# Mutating a minibinder against a DUF4258 protein

The binder covers a helix and the neighbouring strands of a DUF4258 domain-containing protein from Chloroflexota. The helix presents tyrosine and methionine among charged side chains, while the strands add several arginines.

Target sequence: MPADRRIVFTEYARMRMHQRDIGEGEARVALAASSSRHRRRKDGRSEVTERFGRRTLLVVYRYGGQTITVINAMWK

Starting minibinder, 89 residues: MSEAVRRYADALFSAKTERERRGALAKLVRAQREGLEYPESEEDRRELIENLRQSLRVLEELERSGKAVGEDIRAAQRVLREILAKLEQ

This is the structural model for those sequences.
Amino acid sequence: MPADRRIVFTEYARMRMHQRDIGEGEARVALAASSSRHRRRKDGRSEVTERFGRRTLLVVYRYGGQTITVINAMWK
Amino acid sequence: MSEAVRRYADALFSAKTERERRGALAKLVRAQREGLEYPESEEDRRELIENLRQSLRVLEELERSGKAVGEDIRAAQRVLREILAKLEQ
Repeated sequence: MPADRRIVFTEYARMRMHQRDIGEGEARVALAASSSRHRRRKDGRSEVTERFGRRTLLVVYRYGGQTITVINAMWK
Repeated sequence: MSEAVRRYADALFSAKTERERRGALAKLVRAQREGLEYPESEEDRRELIENLRQSLRVLEELERSGKAVGEDIRAAQRVLREILAKLEQ
């Protein structure tokens, strides 16, 4: 993850994260994972997974200029 | 009520100005509309439908309380109903 990009969250992501008890900190940790845990989807969005204890967090995001925009997040 | 919808309901009912209430309303509508654009799974679709139904109940309660101007509330309700109809097709 580029260290100089700002992480922002869509209103939808905020709603679903709140519903799912996912903290912004957990999403930031997942986004900071090594590049091998990140994958580009066919629709142009990207995703990353990161293990937190017994659960795995999936974060869906997209790149924009100087930002990374989190679109969704869920426990697997 | 889901925690997601509760967050917006709390903001709507605790708003001290019309500007704050309109802002909370816009965020609620934006959250639901953004979900329509990027459904991830059937589970996400089901949860969106439930959130939309709860959101509509919140707006009915807000109108009943007399706290908001009806036109803004009715406009938001129309948008949420349109989104719900698309998800239920």

All structures and binding effects described here are computed, not measured. Each design is compared with the incumbent, the best design so far. Residues belong to the binder unless labelled as the target's.

## Design 1

E18L+G35A is predicted to weaken binding. In helix 2 of the incumbent, E18 has no steady target contact and G35 grazes target Y12. The variant cannot be placed reliably, so contacts do not explain the loss.

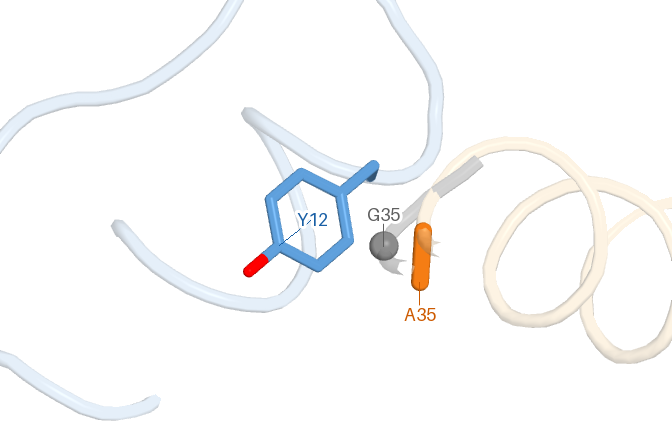
G35A beside target Y12, with the old side chain gray, the new one orange and the target blue. Here and below, any dashes link polar atoms that lie close in one sampled model; the description keeps to bonds found in a majority of the models.

## Design 2

I'd call A4S+Q32N+E40D a predicted loser for binding the target. S4 keeps target M15 but loses target Q19, and N32 leaves target M15. D40 preserves the salt bridges to target R41 and R45, so the cost may lie in thinner packing along the target helix.

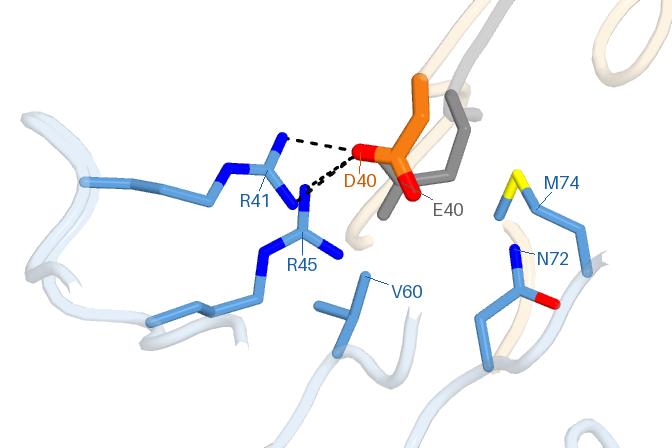
E40D with target R41, R45 and M74.

## Design 3

With P39M+S41T+A75R, the binder is predicted to bind the target far more readily. M39, in the loop after helix 2, brushes target Y12, while T41 and R75 make no steady contact. Nearby Y38 gains packing against target T10 and a hydrogen bond to target R62, although E34 and E47 shed contacts. Removing proline may let Y38 settle better, but no mutation is tested alone. All three carry forward.

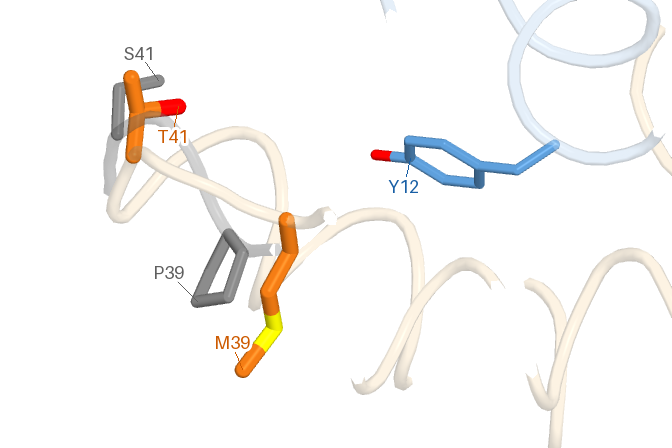
P39M+S41T with target Y12.

## Design 4

Given Y8F+K27N, the binder is expected to bind much less strongly. F8, in helix 1, still rests against target M15 but loses both the hydroxyl's hydrogen bond and the packing with target E11. N27 still meets that glutamate, making the missing hydroxyl the likelier cause.

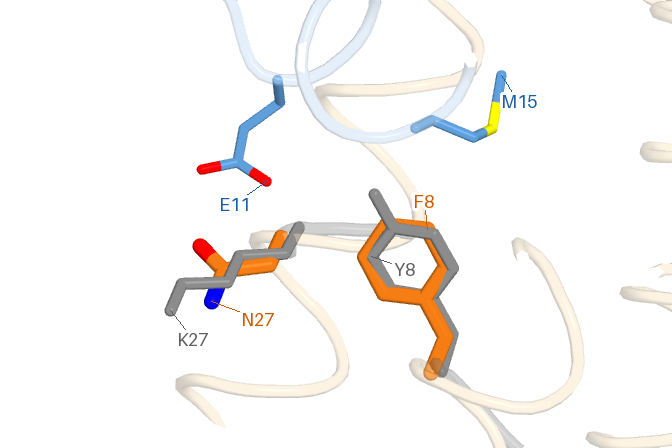
Y8F+K27N with target E11 and M15.

## Design 5

G35V+E47L greatly weakens predicted binding, and no dependable complex emerges. Leucine cannot reproduce the hydrogen bond from E47, in helix 3, to target Q19, and a branched valine may crowd target Y12.

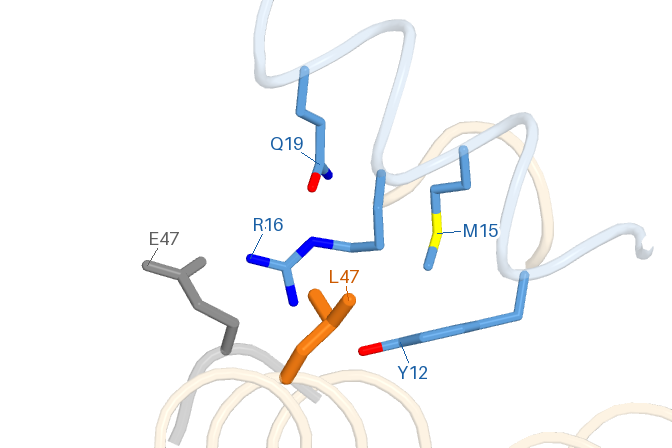
E47L with target R16 and Q19.

## Design 6

I'd call G35A+M39P a heavy loser in predicted binding. A35 packs against target Y12, but P39 loses touch with it. Y38 also leaves target T10, and E34 stops packing against target E11. This partly reverses design 3, again suggesting that proline constrains the loop unfavorably.

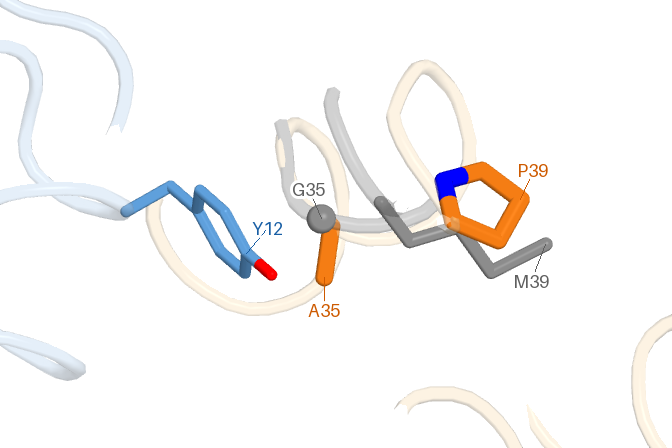
G35A+M39P with target Y12.

## Design 7

With E37K+D44Q+E47T, the modelled binder binds far less readily. Q44 loses the salt bridges to target R16 and R20, T47 the hydrogen bond to target Q19, and K37 the backbone hydrogen bond to target R45. Removing three acids probably suits this arginine-rich surface poorly.

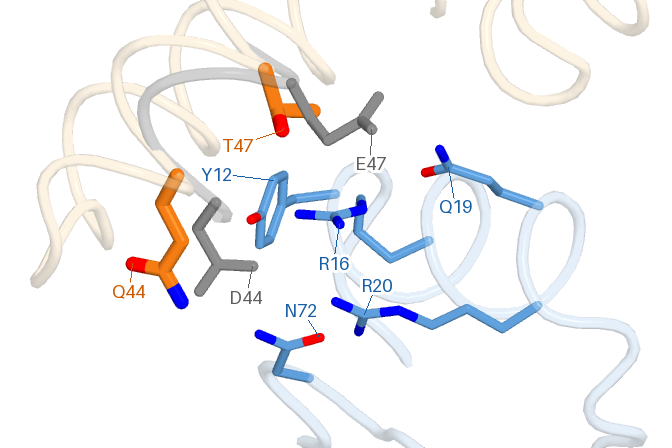
D44Q+E47T with target R16, Q19 and R20.

## Design 8

If the incumbent takes K27I+Q32M+E40L, it is expected to bind much less strongly. Its placement is uncertain, but leucine cannot replace the salt bridges from E40 to target R41 and R45. The other mutations, beside target E11 and M15, may contribute.

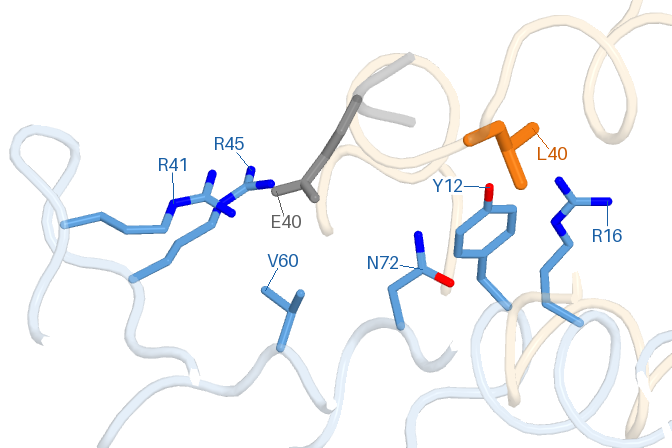
E40L overlaid on the incumbent's pose, with target R41 and R45.

## Design 9

D44Y+E47Q sharply weakens predicted binding and leaves no trustworthy pose. Both helix 3 acids facing target R16 become neutral, as in design 7, and the bulky tyrosine may also fit badly.

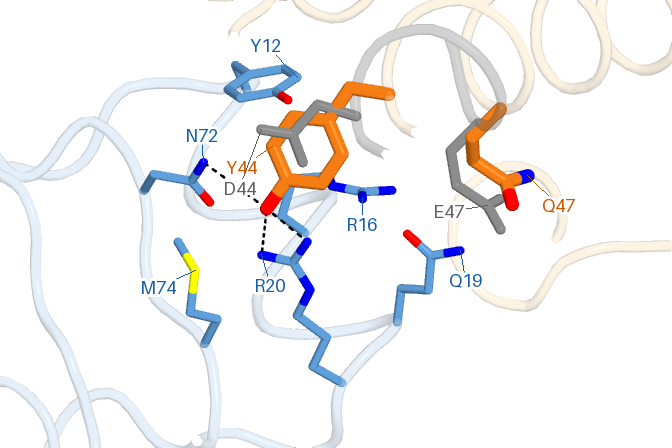
D44Y+E47Q with target R16, Q19 and R20.

## Design 10

I'd call A4Y+E34R about neutral for predicted binding. Y4 keeps target M15 but loses target Q19, and R34 gives up the hydrogen bonds to the backbone of target E11 and Y12. R7 and Y8 also lose packing. New contacts may compensate: Y38 forms a backbone hydrogen bond with target N72, and E40 meets target V60. The incumbent stays.

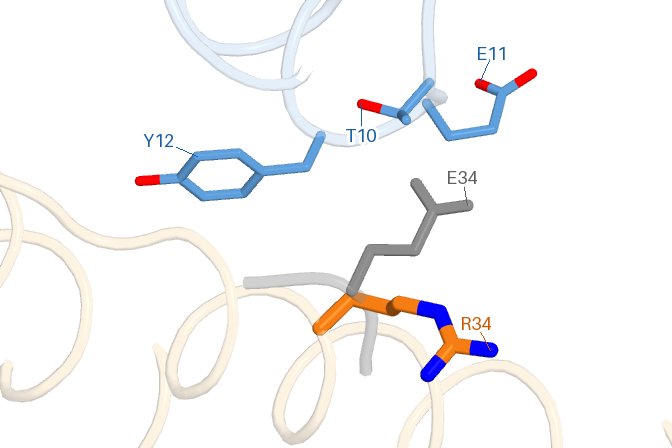
E34R with target T10, E11 and Y12.

## Design 11

Carrying A4M+D72E, the binder is predicted to bind less readily. M4 touches target M15 but no longer target Q19, and Y8 loses its packing against target M15. Position 72, in helix 4, makes no steady contact either way. Design 10 tolerates similar losses, so the contacts leave this result unexplained.

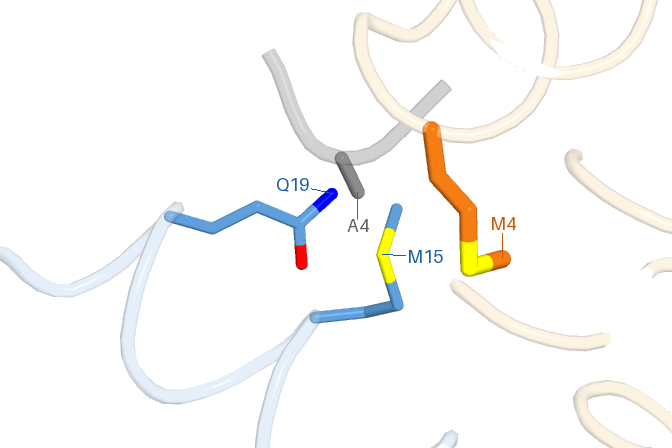
A4M with target M15 and Q19.

## Design 12

Given K27N+G35A, the binder is expected to bind more strongly. N27 maintains packing against target E11, and A35 rests on target Y12, which glycine only grazes. D44 loses its salt bridge to target R20, and E47 its packing against target R16.

Alanine plausibly fills a small gap and steadies helix 2. Each mutation also appears in earlier losing designs, so either its companions cause those losses or the benefit depends on context. Both join the incumbent.

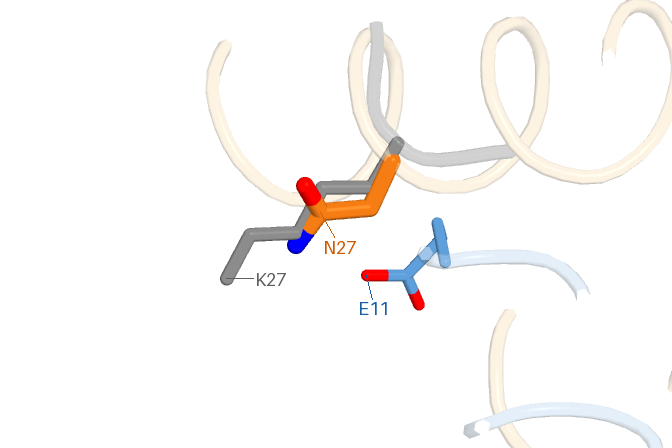
K27N with target E11.

## Design 13

A35G+E37P greatly weakens modelled binding, with no reliable placement. Glycine removes the methyl group lying against target Y12, and proline, which lacks a backbone amide hydrogen, may distort helix 2 just before Y38.

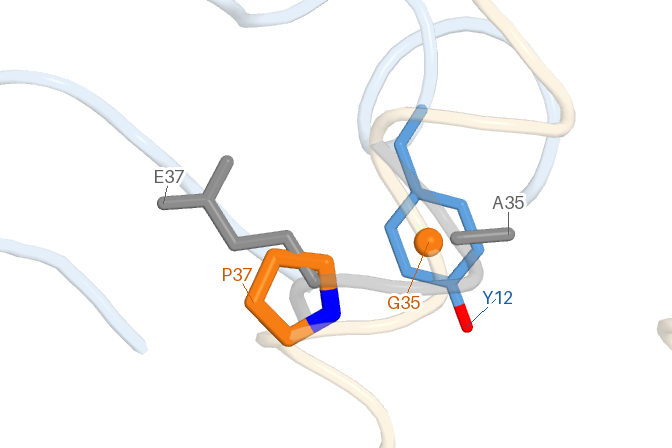
A35G+E37P with target Y12.

## Design 14

I'd call N27K+Y38M+D44Y a predicted loser by a wide margin. In the incumbent, Y38 nestles among target T10, Y12, R45 and I71 and hydrogen-bonds to target R62. Methionine lacks both ring and hydroxyl, and Y44 cannot form a salt bridge with target R16. Either loss could matter, but the new contacts are uncertain.

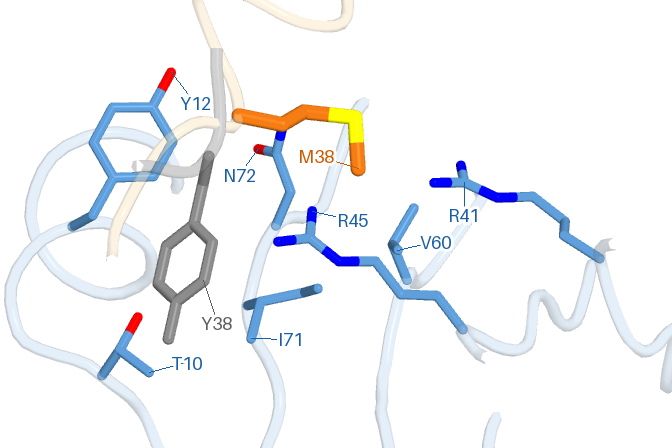
Y38M with target T10, Y12, R45 and I71.

## Design 15

With R7Q+A35I, the binder is predicted to bind far less readily and finds no convincing pose. R7 lies against target H18 and forms a salt bridge with target E11, which neutral glutamine cannot make. Isoleucine, like valine in design 5, may be too large beside target Y12.

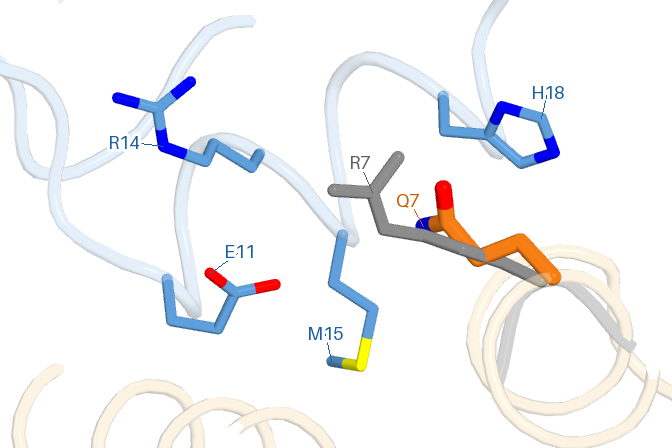
R7Q overlaid on the incumbent's pose, with target E11 and H18.

## Design 16

If the incumbent takes E3T+R7Y+E34L, it is expected to bind much less strongly. No dependable complex results. E3 only skims the target, so likelier causes are the loss of R7's charge and of E34's hydrogen bonds to the target backbone.

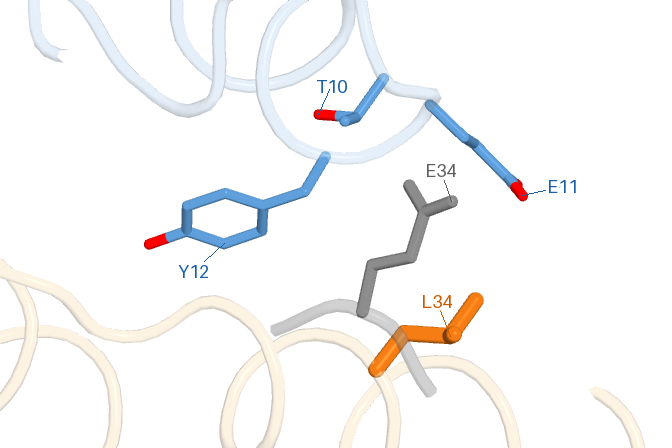
E34L with target T10, E11 and Y12.

## Design 17

Y8V+E34S+Y38D severely weakens predicted binding. The pose is unresolved, but three side chains that both pack and hydrogen-bond become smaller, probably stripping support from around target E11 and Y12.

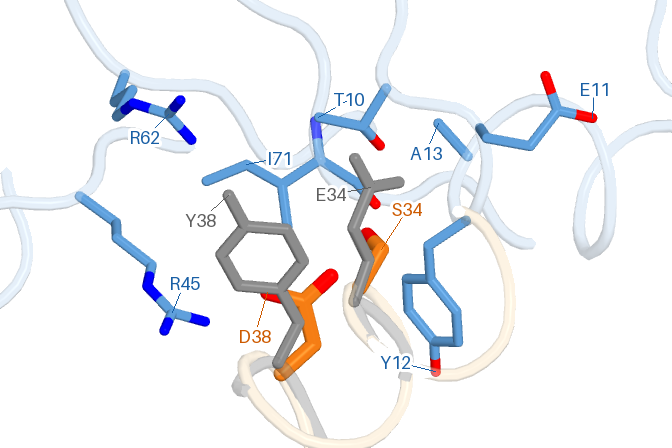
Y38D+E34S overlaid on the incumbent's pose, with target E11, Y12 and R62.

## Design 18

I'd call A31W+Y38K a heavy loser in computed binding, again without a reliable pose. A31 fits against target E11 and M15, where tryptophan may lack room. Lysine replaces the Y38 ring with a positive charge that target R45 and R62 could repel.

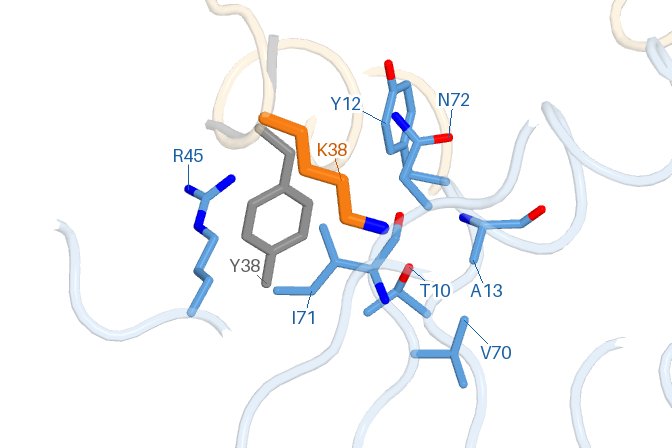
Y38K overlaid on the incumbent's pose, with target Y12, R45 and I71.

## Design 19

Carrying N27K+A35G+V69G, the binder is predicted to bind less readily. K27 still meets target E11 and D44 regains target R20, but G35 merely brushes target Y12. The result fits a reversal of design 12, although glycine at loop position 69, which makes no steady target contact, could add its own cost.

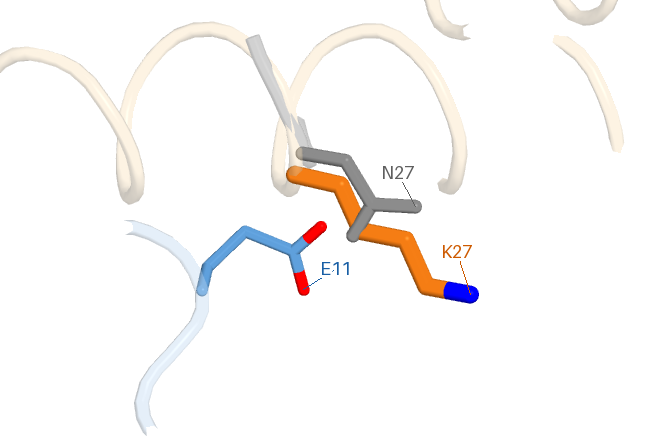
N27K with target E11.

## What this target wants from a binder

The best overall is design 12, which carries K27N+G35A+P39M+S41T+A75R. It is predicted to bind far better than the starting minibinder, and its interface is modelled with confidence.

Final sequence: MSEAVRRYADALFSAKTERERRGALANLVRAQREALEYMETEEDRRELIENLRQSLRVLEELERSGKAVGEDIRRAQRVLREILAKLEQ

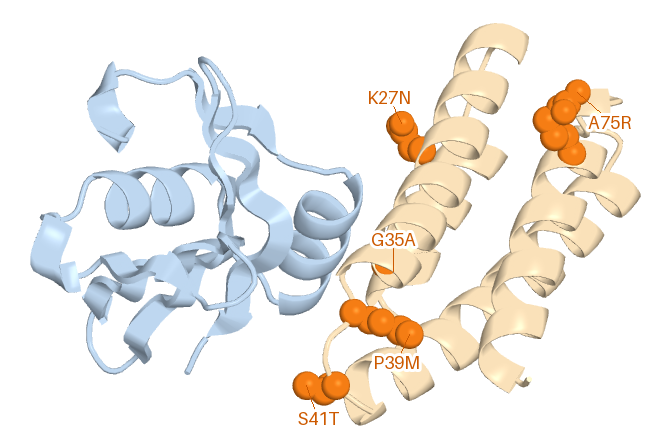
The final complex, with the target pale blue, the binder pale orange and side chains that differ from the start as orange spheres.

Along the target helix, the predictions favor surrounding target E11 with a positive charge at position 7, a tyrosine hydroxyl at 8 and packing from N27 and R30. They favor small side chains at 31 and 35, where alanines meet target M15 and Y12 respectively. A4 and E34 also line this helix, though replacing them together with tyrosine and arginine is tolerated.

Toward the strands, the predictions favor tyrosine at 38, followed by a loop with methionine rather than proline at 39. Acids match the arginines: E40 pairs with target R41 and R45, and D44 and E47 with target R16.

The predictions disfavor neutralizing those acids, replacing Y8 or Y38, putting bulky side chains at 31 or 35, and placing proline beside Y38. Because every design changes several residues, each of these preferences remains an inference.